# A minibinder on the strand and helix of an amino acid-binding protein

The surface covered by this binder consisted of an exposed β-strand edge, the helix beside it, and a neighbouring stretch of strand and loop. It belonged to an amino acid-binding protein from a Rhodospirillaceae bacterium, possibly just one domain of it.

The target sequence: MPVDVRIAISCADRSGLLATITGRLFDLGADLGDTTFAVIGTSAEFTSMVSLPDTISAEFTKSELSKLDKTKITNISVEPYNLRSTHVEKKHITHQIELHGADRPGLIARLAEVFAEFGANILRMDSEHIVEEYKVNYVIRFEVWIPNTRAKSCLSAADNVASSLGLICKTIAL

The starting binder, 67 residues long: QRYVFSFSGKYAKPVRELAKKAEKRPDGLVTREEVDAVLSKSKKIRKSPDAKSFAEGFLLFLKLVNQ

Backbone model:
Amino acid sequence: MPVDVRIAISCADRSGLLATITGRLFDLGADLGDTTFAVIGTSAEFTSMVSLPDTISAEFTKSELSKLDKTKITNISVEPYNLRSTHVEKKHITHQIELHGADRPGLIARLAEVFAEFGANILRMDSEHIVEEYKVNYVIRFEVWIPNTRAKSCLSAADNVASSLGLICKTIAL
Amino acid sequence: QRYVFSFSGKYAKPVRELAKKAEKRPDGLVTREEVDAVLSKSKKIRKSPDAKSFAEGFLLFLKLVNQ
């Protein structure tokens, strides 16, 4: 069975990073899901939800990524994250959740933990950088399946996380 | 300032292809036409309403990382 992992890489130098990381992962046979690149000054962070072939482990993958330019890469995390199960019925979207405001480090991870706690599945995640005069707006959109019996509590917990970080959270039940 | 570029999994192979092409360029960039050509190879992407936003976001991101 393929292993789903969350890969996070911190880089001191952003140049060439996109091609290097995606190229190595592709050569390993990894299938990249939702992916984020954040550029901070001259440095960068990469995060991706990745499906590994069943012939390689998370540990082997981390070892191979560690062979990339060591002068640029400062940290690598490859942690198992089960986004699928062979016994899970196909899920549909029950809610759209949109967060708006300043970009907060670790926001996606915090929300993923909330959704996991309530048995919700993230089916799609999108984000965009909206450039306005004198303002940079960051919008993250989640499309999730939330068990009906836990939806109110799950959405309240997500809203609490957003509020604690000064973000606006909008939810739409589908 | 902090800039974020994100994409869903259907864009992963296009991103890798375009990133390799950009890396071979002196300015580290590709054209909108080149992005559209790569995206047109996928029927799934041709049907996607967010393909335009992806192309615009990817081009902006490349400019940012090559300043």

Nothing here was measured: the structures were predicted, and their effects on binding are a model's presumably reasonable guesses.

The binder's first strand paired with target T35, F37 and V39. Its first helix lay against target L18 through F26, and its fourth helix reached target R14. Each mutant was made from the best design so far, the parent, and compared with it.

## The strand, the tail and the first helix

Binder F7→H was predicted to be very harmful. F7 had hydrogen-bonded to target T35 backbone to backbone and rested against that residue, whereas the mutant could not be placed reliably. Histidine offers the same backbone, so the likely problem was its smaller, more polar ring.

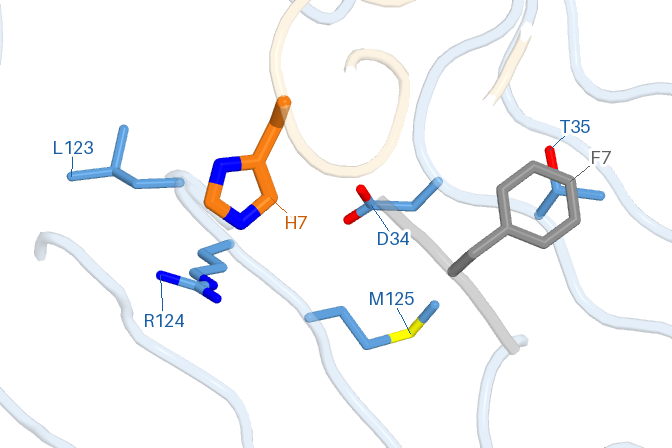
F7→H laid onto the parent's pose near target D34, T35 and M125, with the old side chain gray, the new one orange and target residues blue. The close-ups each come from a single predicted structure, whose polar contacts are dashed; some don't hold up in repeat predictions, and the text doesn't count them.

Q67→D, at the binder's tip, left computed binding about level. Both residues only grazed target R14, so the new negative charge found no firm partner. Binder R16 lost its contact with target T22, and the parent stayed.

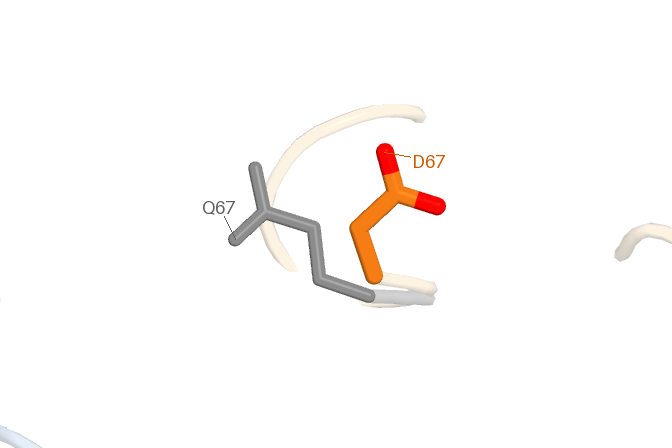
Q67→D with the old binder laid onto the new pose, and no target residue close enough to draw.

G9→Y scored far below the parent. This glycine, at the start of the binder's first helix, had brushed target L32, G33 and D34. With tyrosine, no dependable complex emerged, perhaps because so close an approach left no room for a ring.

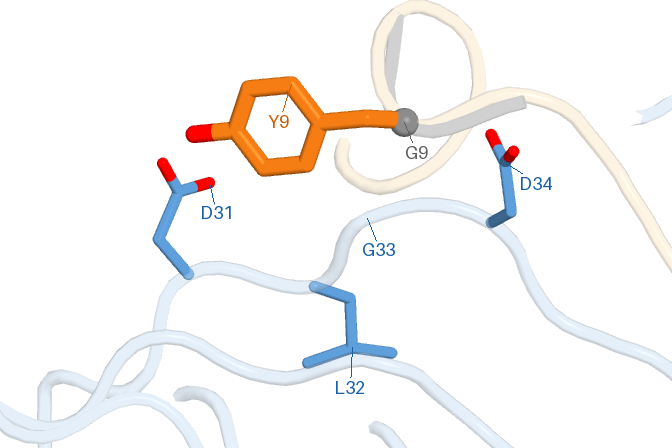
G9→Y laid onto the parent's pose, beside target L32, G33 and D34.

## Around target R14 and L18

V65→I, in the binder's fourth helix, outperformed the parent in silico by a wide margin. Valine had leaned on target R14. Isoleucine, one carbon larger, reached the hydrophobic target V39 and made a backbone hydrogen bond to R14.

The pose also shifted. Binder R2 and G9 gained backbone hydrogen bonds to target H129 and G33, while binder R16 lost its salt bridge to target D27 and binder F61 left target V39. The extra carbon may therefore have helped by reseating the whole binder. This mutant became the parent.

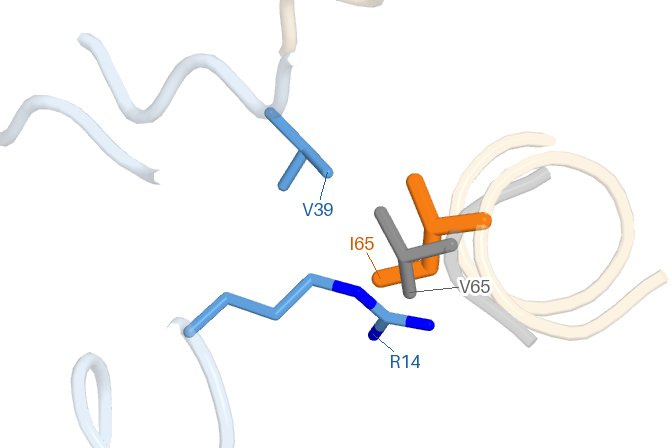
V65→I near target R14 and V39, with the old binder laid onto the new pose.

With V15→K, computed binding fell steeply. Valine, in the binder's first helix, had sat against target L18, and the lysine mutant found no convincing placement. Burying a charge beside a leucine was probably too costly.

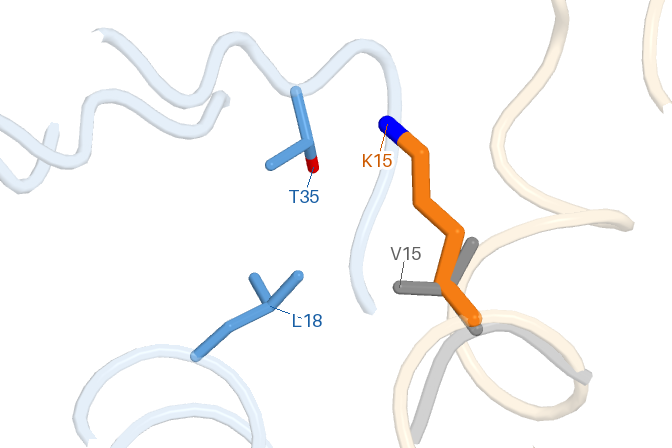
V15→K laid onto the parent's pose, near target L18 and T35.

One turn along, binder A19→M was expected to hurt badly. Alanine had touched target L18 and A19, but methionine kept only L18. The binder moved, losing the backbone hydrogen bonds from its R2 to target H129 and from its I65 to target R14. The longer side chain plausibly pushed the helices out of their close fit.

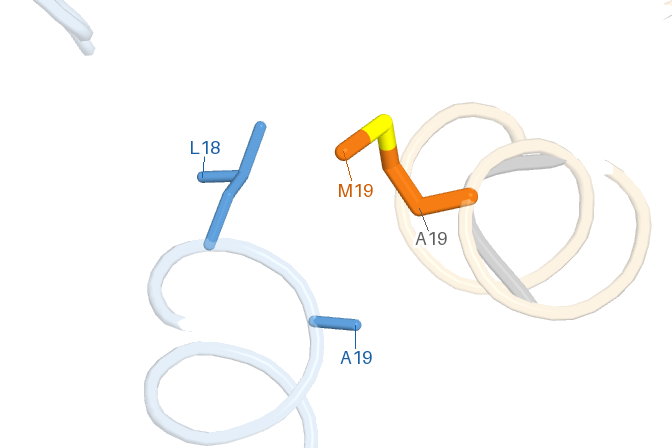
Binder A19→M near target L18 and A19, with the old binder laid onto the new pose.

## The fourth helix and its neighbours

E56→D and K63→Q, made together in the binder's fourth helix, scored above the parent. The shorter acid still lay against target Y134, and neither lysine nor glutamine at 63 touched the target consistently. The contacts did not explain the gain, and neither replacement was tested alone. Both were carried forward.

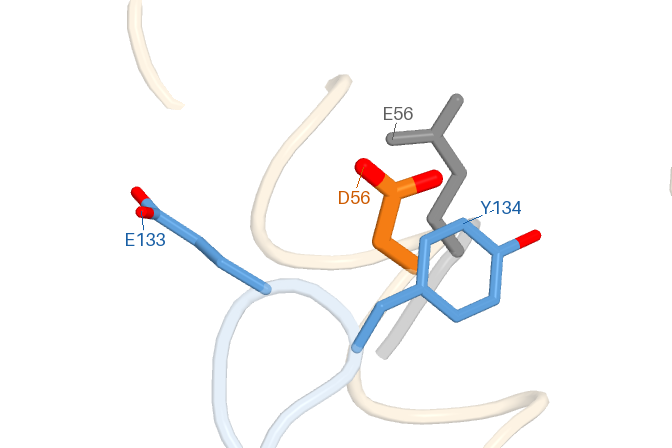
E56→D beside target E133 and Y134.

The pair Y3→K and F5→K underperformed severely in silico. These binder strand residues had made backbone hydrogen bonds to target V39 and F37, respectively, and the mutant had no trustworthy binding arrangement. Trading aromatic rings for flexible, charged chains may have unsettled the strand or the binder's core, though the blame could not be divided.

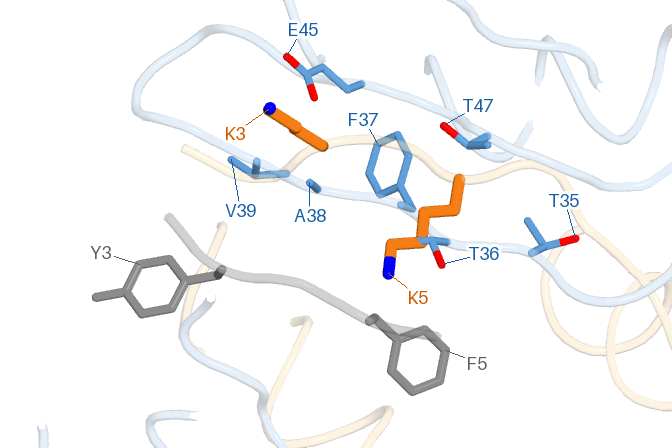
Y3→K and F5→K laid onto the parent's pose, along target T35 through V39.

Computed binding went sharply down with N66→R. Asparagine, near the end of the binder's fourth helix, had skimmed target R14, while arginine held no lasting contact. In the shifted pose, binder E23 met target G16, but binder Q1 and V4 lost hydrogen bonds to target H129, and binder D56 left target Y134. Repulsion between the arginines was one possible cause.

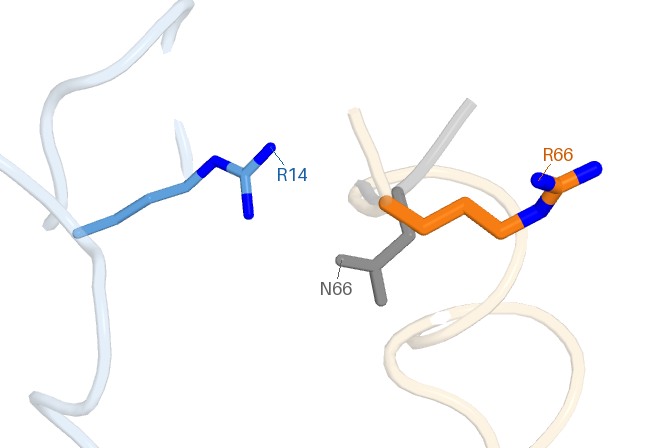
N66→R near target R14, with the old binder laid onto the new pose.

Binder F61→Y was predicted to do great harm. Phenylalanine had nestled against target F37 and V131, and adding a hydroxyl left the model unable to settle on a complex. That hydrophobic patch probably offered the hydroxyl neither space nor a hydrogen-bonding partner.

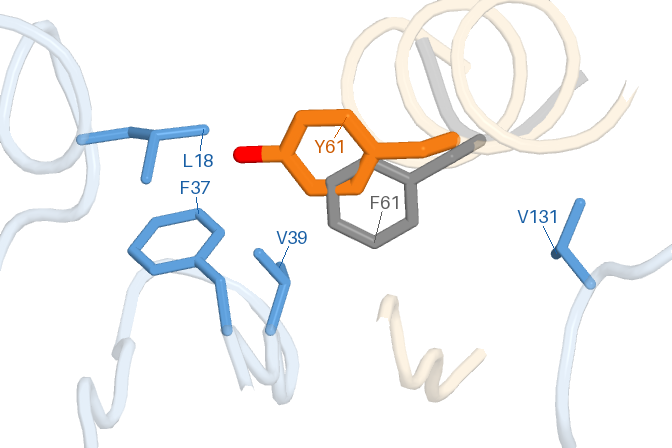
F61→Y laid onto the parent's pose, among target L18, F37, V39 and V131.

The reversion I65→V scored far below the parent. Valine still touched target R14 but gave up the backbone hydrogen bond to it and the contact with target V39. As the pose changed, binder F7, F58 and F61 picked up target F37, L18 and V39, respectively, while binder Q1, R2 and V4 lost interactions with target H129 and E128. The predicted advantage of isoleucine thus held in both directions.

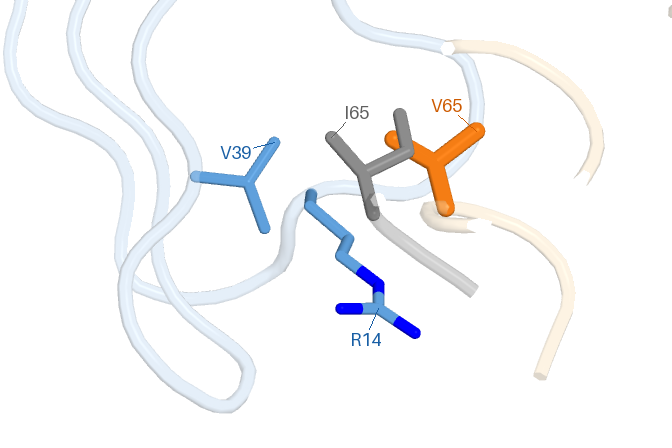
I65→V beside target R14 and V39.

Binder A19→P together with L64→H was expected to hurt greatly. The alanine had fitted against target L18 and A19, the leucine against target V131, and the mutant yielded no credible pose. Proline tends to break helices, making it a natural suspect, but the two replacements were not separated.

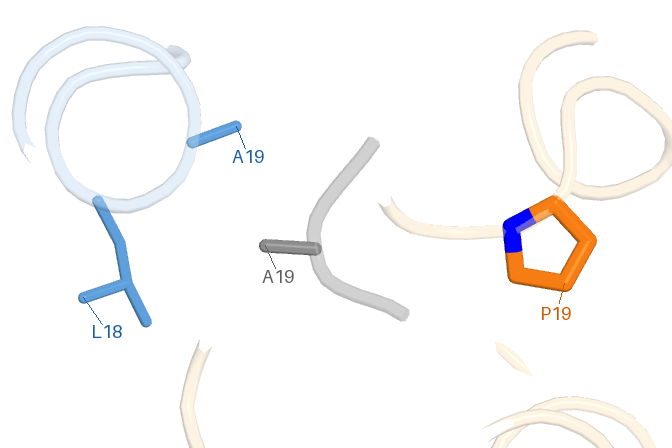
Binder A19→P laid onto the parent's pose, near target L18 and A19.

## The target's helix face and the stretch around V131

R16→H, in the binder's first helix, was predicted to be helpful. Arginine had lain across target T22, G23 and F26. Histidine kept those contacts and added hydrogen bonds to T22 and to the backbone of target A19 and G23. Its compact ring apparently placed polar atoms where the target helix could use them. Although binder Q1 lost its hydrogen bond to target H129, this mutant became the parent.

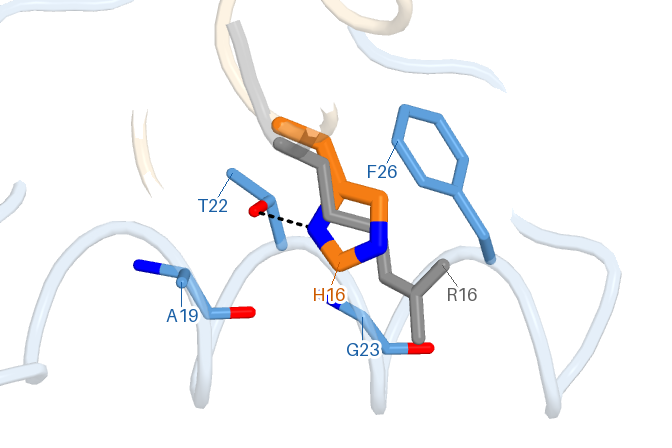
R16→H against target A19, T22, G23 and F26.

Y3→F was predicted to be harmless, though no improvement, and was not kept. The binder strand retained its backbone hydrogen bond to target V39, suggesting that the tyrosine hydroxyl contributed little.

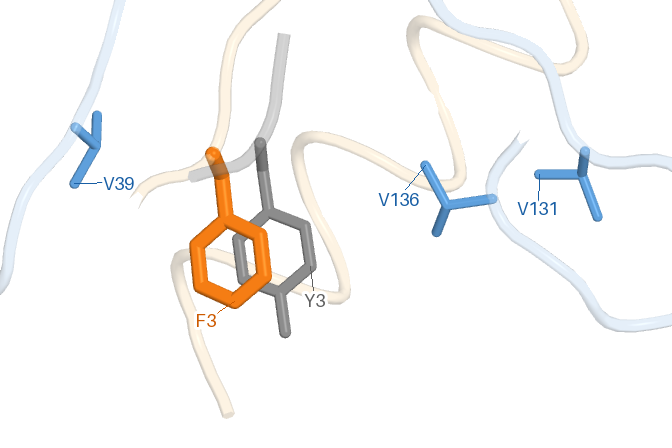
Y3→F near target V39, V131 and V136.

Binder L64→D scored about level with the parent, which stayed. By now the leucine only brushed target V131 and V136. Aspartate made no persistent contact and the pose moved, so this position seemed peripheral.

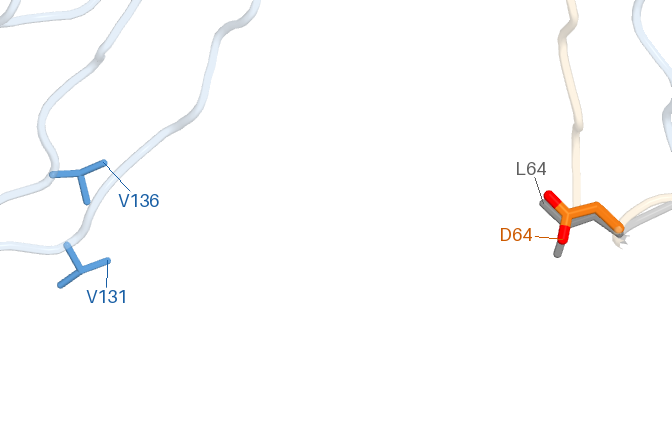
L64→D near target V131 and V136.

Computed binding also hardly changed with L60→Y, in the same binder helix. Leucine had rested on target V131, Y134 and K135, whereas tyrosine held no regular contact in a shifted pose. The contacts did not explain why this loss cost so little. The parent was retained.

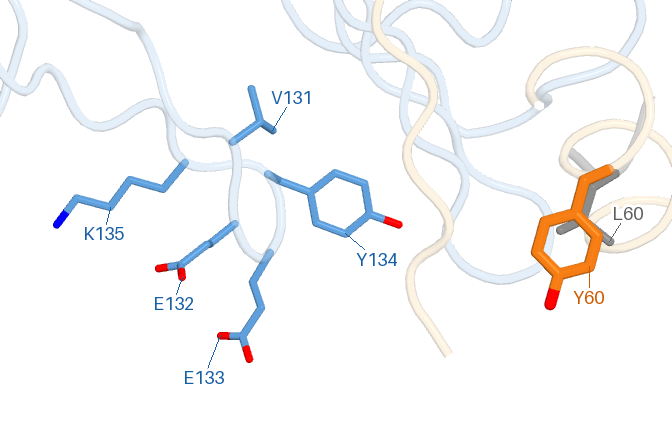
L60→Y beside target V131, Y134 and K135.

## The whole interface

The best design carried R16→H, E56→D, K63→Q and V65→I. It far outperformed the starting binder in silico, and its interface was predicted with confidence.

Its sequence: QRYVFSFSGKYAKPVHELAKKAEKRPDGLVTREEVDAVLSKSKKIRKSPDAKSFADGFLLFLQLINQ

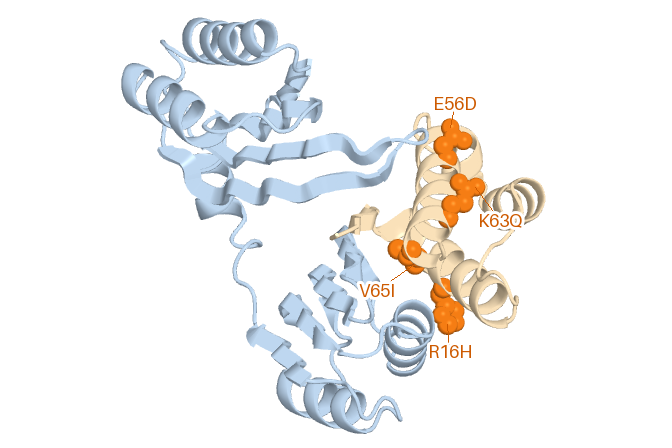
The final complex, with the target pale blue, the binder pale orange and side chains that differ from the start as orange spheres.

The predictions favored a binder strand paired with target T35, F37 and V39, keeping phenylalanine at binder position 7 and aromatic rings at 3 and 5, with either tyrosine or phenylalanine at 3. Against the target helix, they favored hydrophobic valine at binder 15, small alanine at 19 and hydrogen-bonding histidine at 16, with glycine at 9 beside target G33.

In the binder's fourth helix, they favored phenylalanine at 61 against target F37 and V131, and isoleucine at 65 spanning target R14 and V39. D56 and Q63 were supported only as a pair, while positions 60, 64 and 67 each tolerated a quite different residue.

The changes to avoid, by these predictions, were added bulk at binder 9 or 19, polar groups at 7 or 61, a shorter side chain at 65, and positive charge at 15, at 66, or at 3 and 5 together.